# Exploring swaps in a nanobody against RsfS

The target is ribosomal silencing factor RsfS from Candidatus Tectomicrobia.

Target sequence: MLSIEEKTRICALAADSRKANGILVLDVGPLSSIADRFLICSGSSDRQVRAIADAIREELSKQGEKPLAVEGYDQGTWILIDCADLILHVFDDETREFYNLEHLWHQAAKIDVAGLSPAPVAGG

Starting nanobody, numbered sequentially along the chain: EVQLVESGGGLVQAGDSLRLSCTASGRTRGIYGMAWFRQAPGKEREFVSVIKLIPIKTDYADSVRGRFSISADSAKNTVYLQMNSLKPEDTAVYYCAVDRRSPTTVSREPEKYDHWGQGTQVTVSS

Here is the predicted structure of the unmutated complex.
């Protein structure tokens, strides 16, 4: 089983490989028993959202990791991948703004992931 | 596996309030929501209320809407059901249940819930 550090890095890099917008990792473990971390990112279309989720699932599969649940894949507006201690949220941009999970979890510490491209400001 | 412990039931008069608690322990990862159902003697188990945790969403049976309020303390793995303006028809065993299948979707169907507590009796006399 991957450590939470390895799992976070693999998933973040997979999302980055598909040009995911605004990859954000939150340390939610002190605030909730649901998971230790959330990874939040977005794509500009349902096709990109699914491609980001596909890349994440493929990289986890290479490591022998199987998600507990995957929801929302067909719609491509919010794909949730529950990997036990890490939950991935891949939104389209509009749905990300609507749910605003990063505001809801604003007290969670942000975790830096080495090797990611810098997050672009609009248009990126 | 997860263990659910309900508490707060009892015998009260019509018009009174009660607060039920359900605390989850053990394997609590992958719990997406918690619900209350109730069962009166000779009747089927019926939906009362549910709270989803990612994001927070609630739903209520029409018969309790406006009188009952569900809330959660995620740090304590506990859900609460505040029951106000109780009526004799609220008399039932109240069961807590967990949803491990649908991260964001609310369901009123008991078969969508994966694990159940043993229940706590609520009796409302007229």
């Amino acid at each position: 089983m991957l450590s939470i550090e390895e799992k976070t890095r693999i998933c973040a890099l997979a999302a980055d490989s598909r040009k995911a917008n605004g990859i954000l990792v939150l340390d939610v473990g002190p605030l909730s028993s649901i998971a230790d971390r959330f990874l939040i990112c977005s794509g500009s279309s349902d096709r990109q959202v699914r491609a980001i989720a596909d890349a994440i699932r493929e990289e986890l599969s290479k490591q022998g990791e199987k998600p507990l649940a995957v929801e929302g894949y067909d719609q491509g507006t919010w794909i949730l991948i529950d990997c036990a201690d890490l939950i991935l949220h891949v939104f389209d941009d509009e749905t990300r703004e609507f749910y605003n999970l990063e505001h809801l979890w604003h007290q969670a510490a942000k975790i830096d992931v080495a090797g990611l491209s810098p997050a672009p400001v609009a248009g990126g | 596996e997860v263990q659910l412990v309900e508490s707060g039931g009892g015998l009260v008069q019509a018009g009174d309030s009660l607060r039920l608690s359900c605390t989850a322990s053990g394997r609590t990862r992958g719990i997406y929501g918690m619900a209350w159902f109730r069962q009166a003697p000779g009747k089927e188990r019926e939906f009362v209320s549910v709270i989803k945790l990612i994001p927070i969403k609630t739903d209520y049976a029409d018969s309790v809407r406006g009188r009952f309020s569900i809330s959660a303390d995620s740090a304590k793995n506990t859900v609460y059901l505040q029951m106000n303006s109780l009526k004799p028809e609220d008399t039932a065993v109240y069961y807590c249940a967990v949803d491990r299948r649908s991260p964001t979707t609310v369901s009123r169907e008991p078969e969508k819930y994966d694990h159940w507590g043993q229940g706590t009796q609520v009796t409302v006399s007229s």

All structures and outcomes here are computed, and none has been confirmed by experiment.

## Candidate 1: K57R

The starting design is the running best, and its placement on the target is uncertain, so the partners of its CDR2 residue Lys57 are unknown. What happens to binding when it carries K57R?

Result: Predicted binding stays about level, and the swap is not kept. Arginine preserves the positive charge, and the placement remains uncertain.

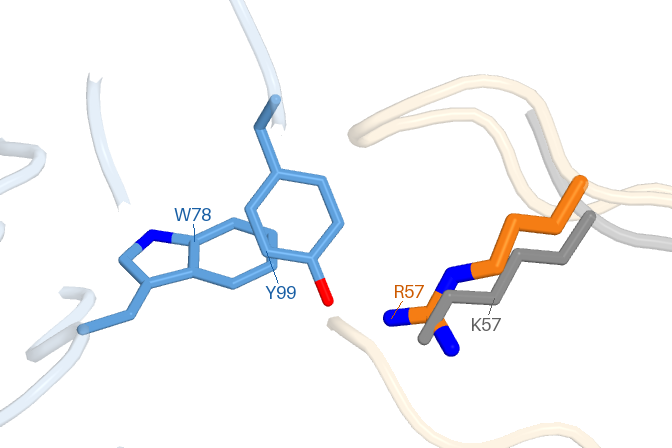
K57R, with the old side chain gray, the new one orange, and target Trp78 and Tyr99 blue. The close-ups each come from a single predicted structure, whose polar contacts are dashed; some don't hold up in repeat predictions, and the text doesn't count them.

## Candidate 2: R29N

Binder Arg29, in CDR1, has no reliably modelled contacts. Is binding enhanced by the shorter, neutral asparagine?

Result: No, predicted binding is diminished, so Arg29 stays. The model offers no dependable contacts to explain why.

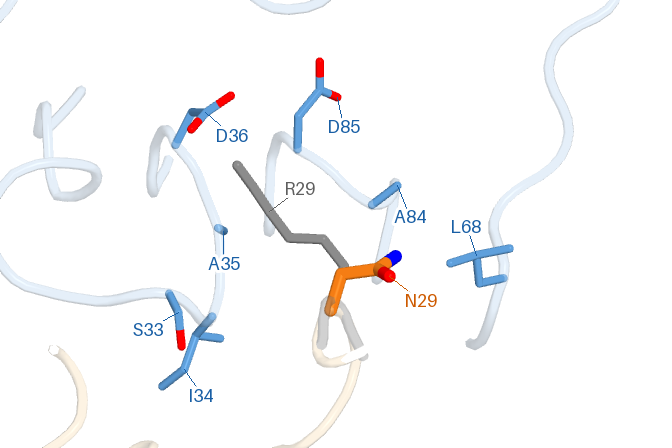
R29N with target residues including Ser33, Ala35 and Asp36.

## Candidate 3: T104R

Binder Thr104 lies in CDR3, its partners unresolved. Relative to the running best, is T104R a tighter or a looser binder?

Result: Neither; predicted affinity roughly matches, and Thr104 stays. The long, charged side chain leaves the docking unsettled.

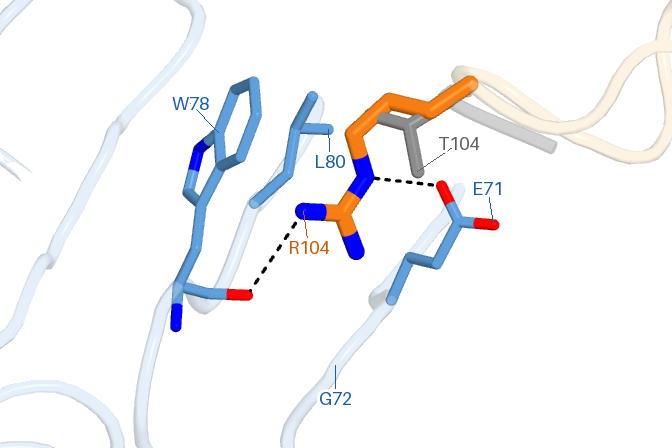
T104R with target Glu71, Gly72, Trp78 and Leu80.

## Candidate 4: R29Y

Aromatic tyrosine replaces binder Arg29. Does R29Y give better affinity than the running best has?

Result: No, poorer predicted affinity, and the swap is dropped. The complex is too uncertain to show a cause.

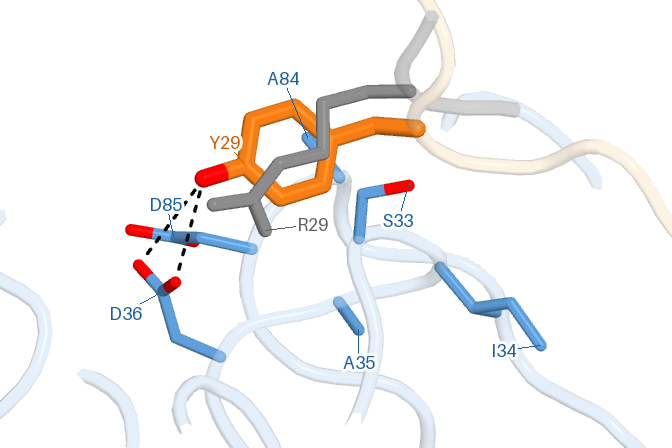
R29Y with target residues including Ile34, Ala35 and Asp36.

## Candidate 5: R29M

Methionine is long and flexible like binder Arg29, but uncharged. What does R29M do to the interaction?

Result: It loosens the predicted interaction and is set aside. No trustworthy pose emerges, but length alone seems a poor substitute for arginine.

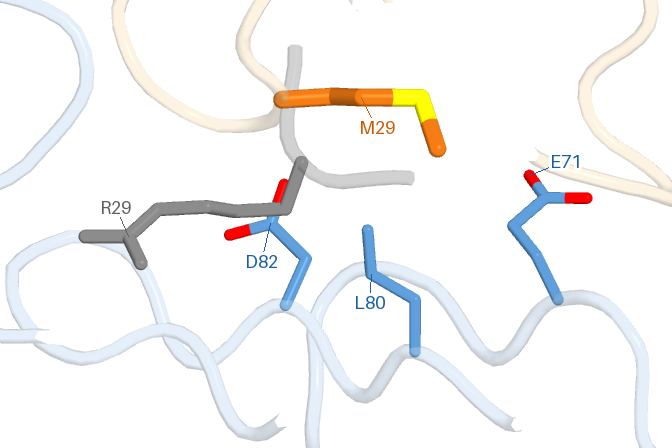
R29M, with the old binder laid onto the new pose, and target Glu71, Leu80 and Asp82.

## Candidate 6: R29S

Small, polar serine replaces binder Arg29. What happens to binding?

Result: Predicted binding deteriorates, and Arg29 stays. The docking is still doubtful, but four different neutral replacements all lose ground, suggesting that the positive charge matters.

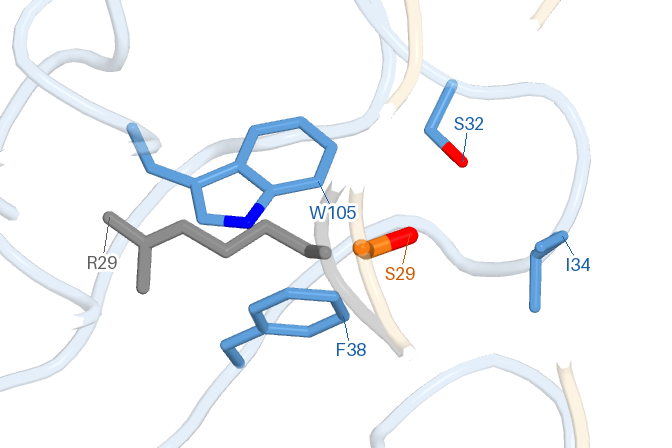
R29S, with the old binder laid onto the new pose, and target Ser32, Ile34, Phe38 and Trp105.

## Candidate 7: S102I

Binder Ser102, in CDR3, has no established partner. Is binding enhanced by branched, hydrophobic isoleucine?

Result: No, modelled binding is diminished, so serine remains. There are no reliable contacts to interpret.

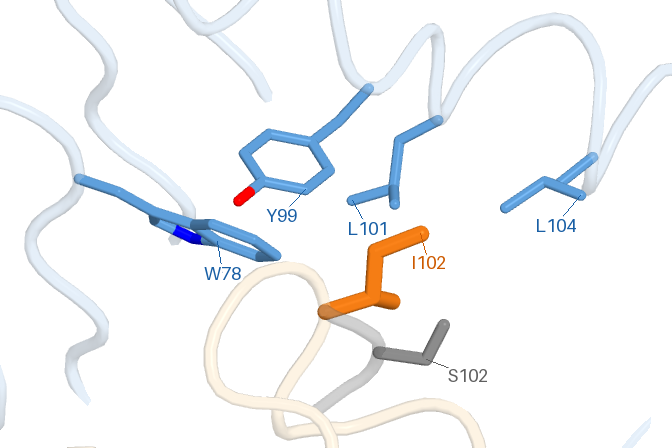
S102I, with the old binder laid onto the new pose, and target Trp78, Tyr99, Leu101 and Leu104.

## Candidate 8: P103F

Binder Pro103, its contacts also unknown, becomes phenylalanine. Is this CDR3 variant tighter or looser than the running best?

Result: Looser, by prediction, and proline is retained. Its ring may help shape the loop, though the uncertain complex cannot confirm this.

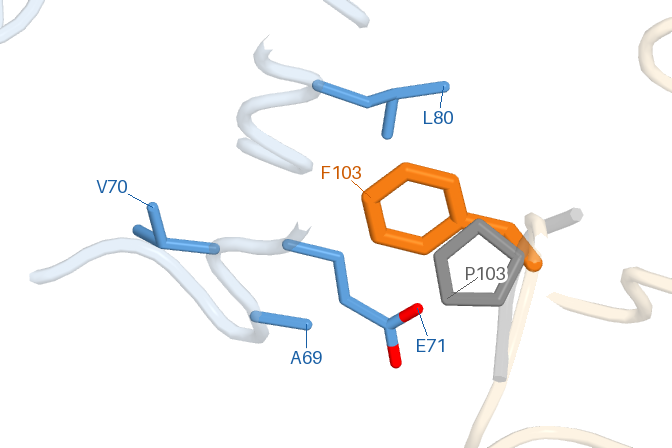
P103F with target Ala69, Val70, Glu71 and Leu80.

## Candidate 9: I54K

Binder Ile54 is a hydrophobic CDR2 residue with unresolved partners. Does lysine here give better affinity?

Result: No, poorer computed affinity, so Ile54 stays. A charge may be unwelcome here, but the placement is too doubtful to tell.

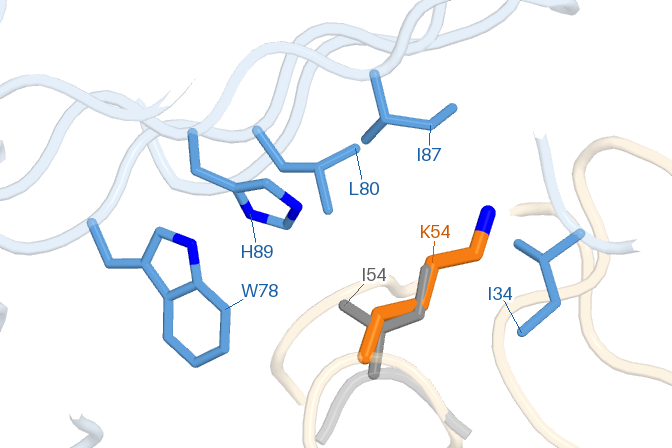
I54K with target Ile34, Trp78, Leu80, Ile87 and His89.

## Candidate 10: S102F

An aromatic ring replaces the hydroxyl of binder Ser102. What does S102F do to the interaction?

Result: It loosens the modelled interaction and is dropped. The pose remains unsettled; as with isoleucine, bulk may be the problem.

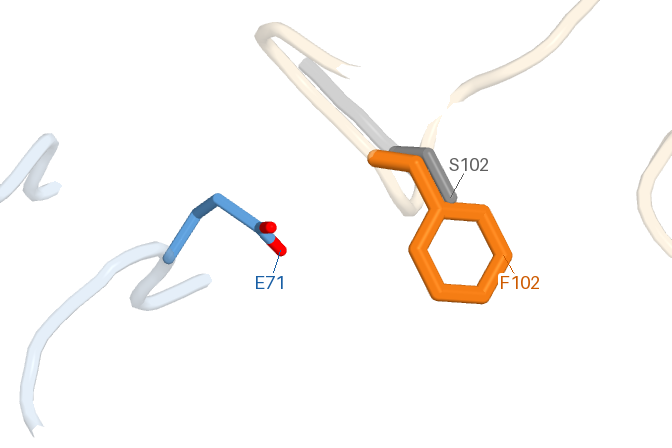
S102F with target Glu71.

## Candidate 11: I56M

Binder Ile56, in CDR2, has no dependable contacts. What happens to binding when it becomes unbranched methionine?

Result: Predicted binding improves, and this becomes the running best. The nanobody now docks confidently, with Met56 just grazing target Leu104. So slight a contact does not by itself explain the gain.

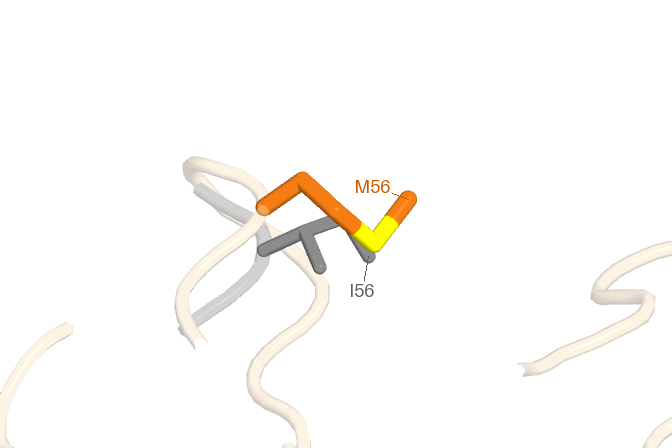
I56M, with no target residue near enough to draw.

## Candidate 12: S102R

In the running best, binder Ser102 brushes target Glu71. Is binding enhanced by positively charged arginine here?

Result: No, predicted binding is greatly diminished, and serine stays. The well-defined pose disappears, despite the prospect of pairing opposite charges. Together with isoleucine and phenylalanine, this suggests that the position has little tolerance for larger side chains.

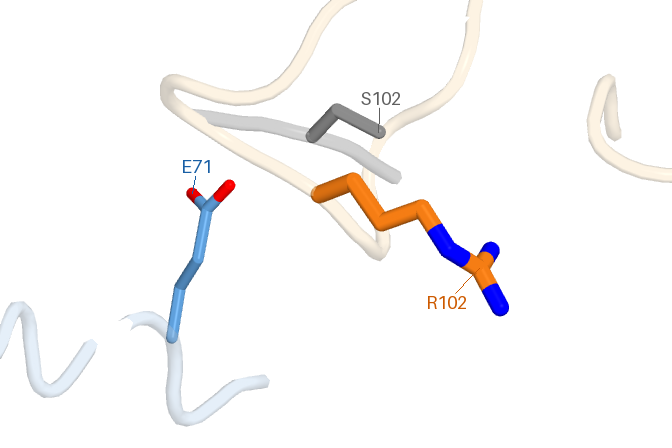
S102R with target Glu71.

## Candidate 13: L53F

Binder Leu53, in CDR2, makes faint contact with target Trp105. Is L53F tighter or looser than the running best?

Result: Tighter, by prediction, and L53F joins I56M in the running best. Phe53 lightly touches both Ile34 and Trp105 of the target. Its broader ring may better span these hydrophobic residues, although the contacts are marginal.

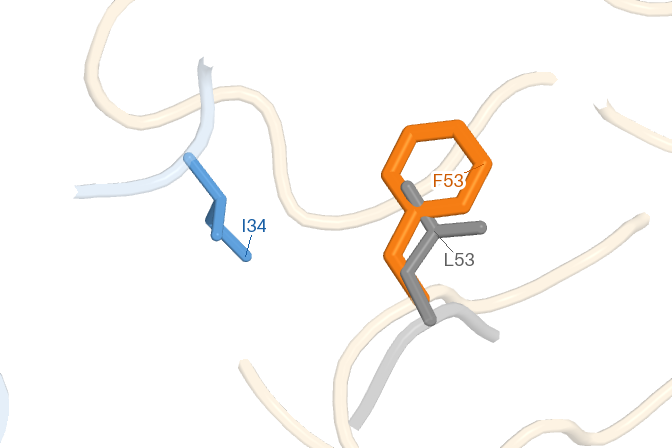
L53F with target Ile34.

## Candidate 14: P55D and T104L

Binder Pro55, in CDR2, rests against target Trp78 and Tyr99. Binder Thr104 also leans on Trp78 and hydrogen-bonds to target Glu71 through both backbone and side chain. Do P55D and T104L together give better affinity?

Result: Yes, far better predicted affinity, and both are carried forward. Asp55 keeps the Trp78 contact but loses Tyr99. Leu104 retains the backbone hydrogen bond and nestles against target Glu71, Trp78 and Leu80. Elsewhere in the binder, Phe53 settles onto target Ile34, the Ile54 backbone hydrogen-bonds to target Trp105, and Thr105 hydrogen-bonds to Glu71.

Leucine plausibly suits the hydrophobic face of these target strands, while Thr105 takes over the lost hydroxyl's role. Because the swaps arrive together, neither can be credited alone.

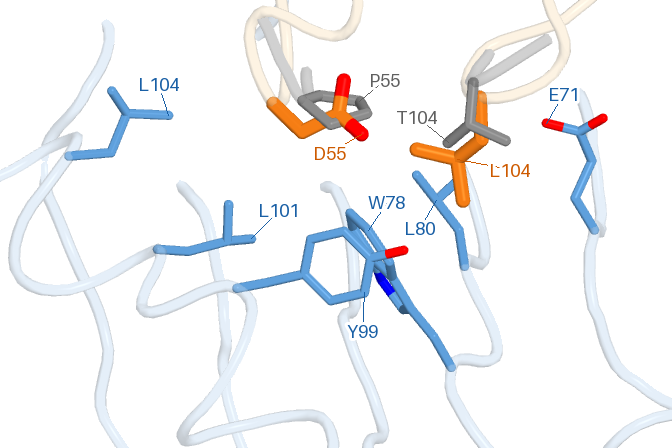
P55D and T104L with target residues including Glu71, Trp78, Leu80 and Tyr99.

## Candidate 15: I54L

Binder Ile54 lies against target Ile34, its backbone hydrogen-bonded to target Trp105. Leucine is the same size but branches differently. What does I54L do to the interaction?

Result: It greatly loosens the predicted interaction, so Ile54 stays. Leu54 keeps both contacts and adds target Phe38 and His89, but binder Phe53 loses its packing against Ile34. The altered branching may disturb the loop's fit: more contacts at one residue need not mean a better interface.

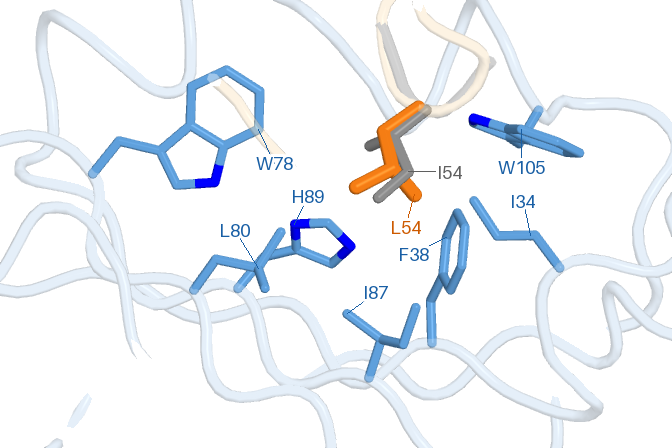
I54L with target residues including Ile34, Phe38, His89 and Trp105.

## Candidate 16: G30Y and S102N

Binder Gly30, in CDR1, skims target Ser33 and Ile34, while binder Ser102 just reaches target Glu71. What happens to binding with G30Y and S102N together?

Result: Predicted binding deteriorates sharply, and neither swap is kept. Tyr30 presses against target Leu68 and Ala84, Asn102 finds no lasting partner, and binder Arg29 loses its packing against target Ala35. Tyrosine may displace CDR1, or asparagine may be another oversized replacement for serine; their effects cannot be separated.

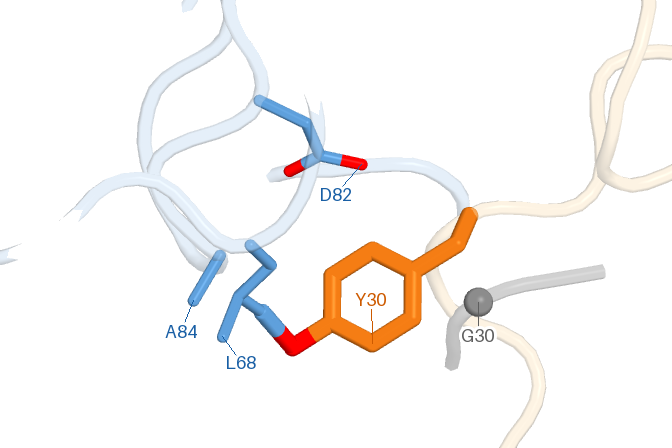
G30Y with target Leu68, Asp82 and Ala84.

## The design with L53F, P55D, I56M and T104L

Candidate 14 is the overall best, with a confidently modelled interface and far better predicted binding than the start.

Final sequence: EVQLVESGGGLVQAGDSLRLSCTASGRTRGIYGMAWFRQAPGKEREFVSVIKFIDMKTDYADSVRGRFSISADSAKNTVYLQMNSLKPEDTAVYYCAVDRRSPLTVSREPEKYDHWGQGTQVTVSS

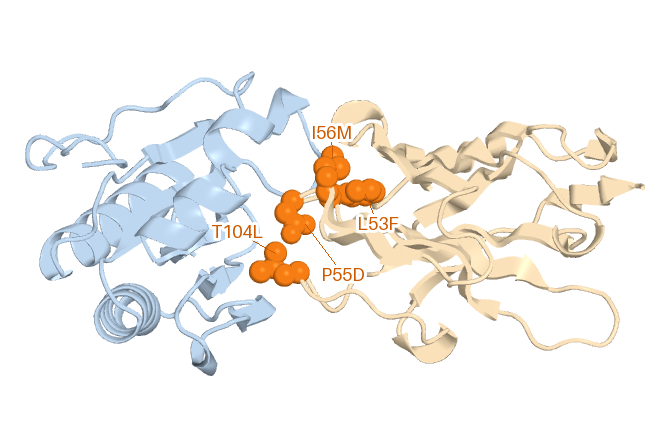
The whole final complex, with the target pale blue, the binder pale orange, and side chains that differ from the start as orange spheres.

## What this target wants from a binder

The predictions favor hydrophobic CDR3 side chains on the target's strands, bordered by hydrogen bonds. Binder Pro103 and Leu104 together cover target Ala69, Trp78 and Leu80, while the Leu104 backbone and the Thr105 hydroxyl engage target Glu71.

In CDR2, they favor aromatic Phe53 and beta-branched Ile54 against target Ile34, a backbone hydrogen bond to target Trp105, and flexible Met56 against the target's helical Leu104. Binder Asp55 meets target Trp78, though its own contribution is untested.

Around the target's loops, the modelled contacts are more polar. Binder Arg29 forms a salt bridge with target Asp36, rests on Ala35 and hydrogen-bonds to the Ser33 backbone, which may explain the preference for arginine. The binder's Thr28 backbone and Asn77 also bond to Ser33, and its Tyr32 bonds to target Asp82 on a strand. In the framework, Ser74 lies against target Ser32, and Ala75 shares a backbone hydrogen bond with target Leu31.

The predictions disfavor neutral replacements for binder Arg29, larger residues at 102, phenylalanine at 103, lysine or even leucine at 54, and G30Y paired with S102N. They favor keeping position 29 positively charged, position 102 small, and the hydrophobic side chains closely matched in shape to the target.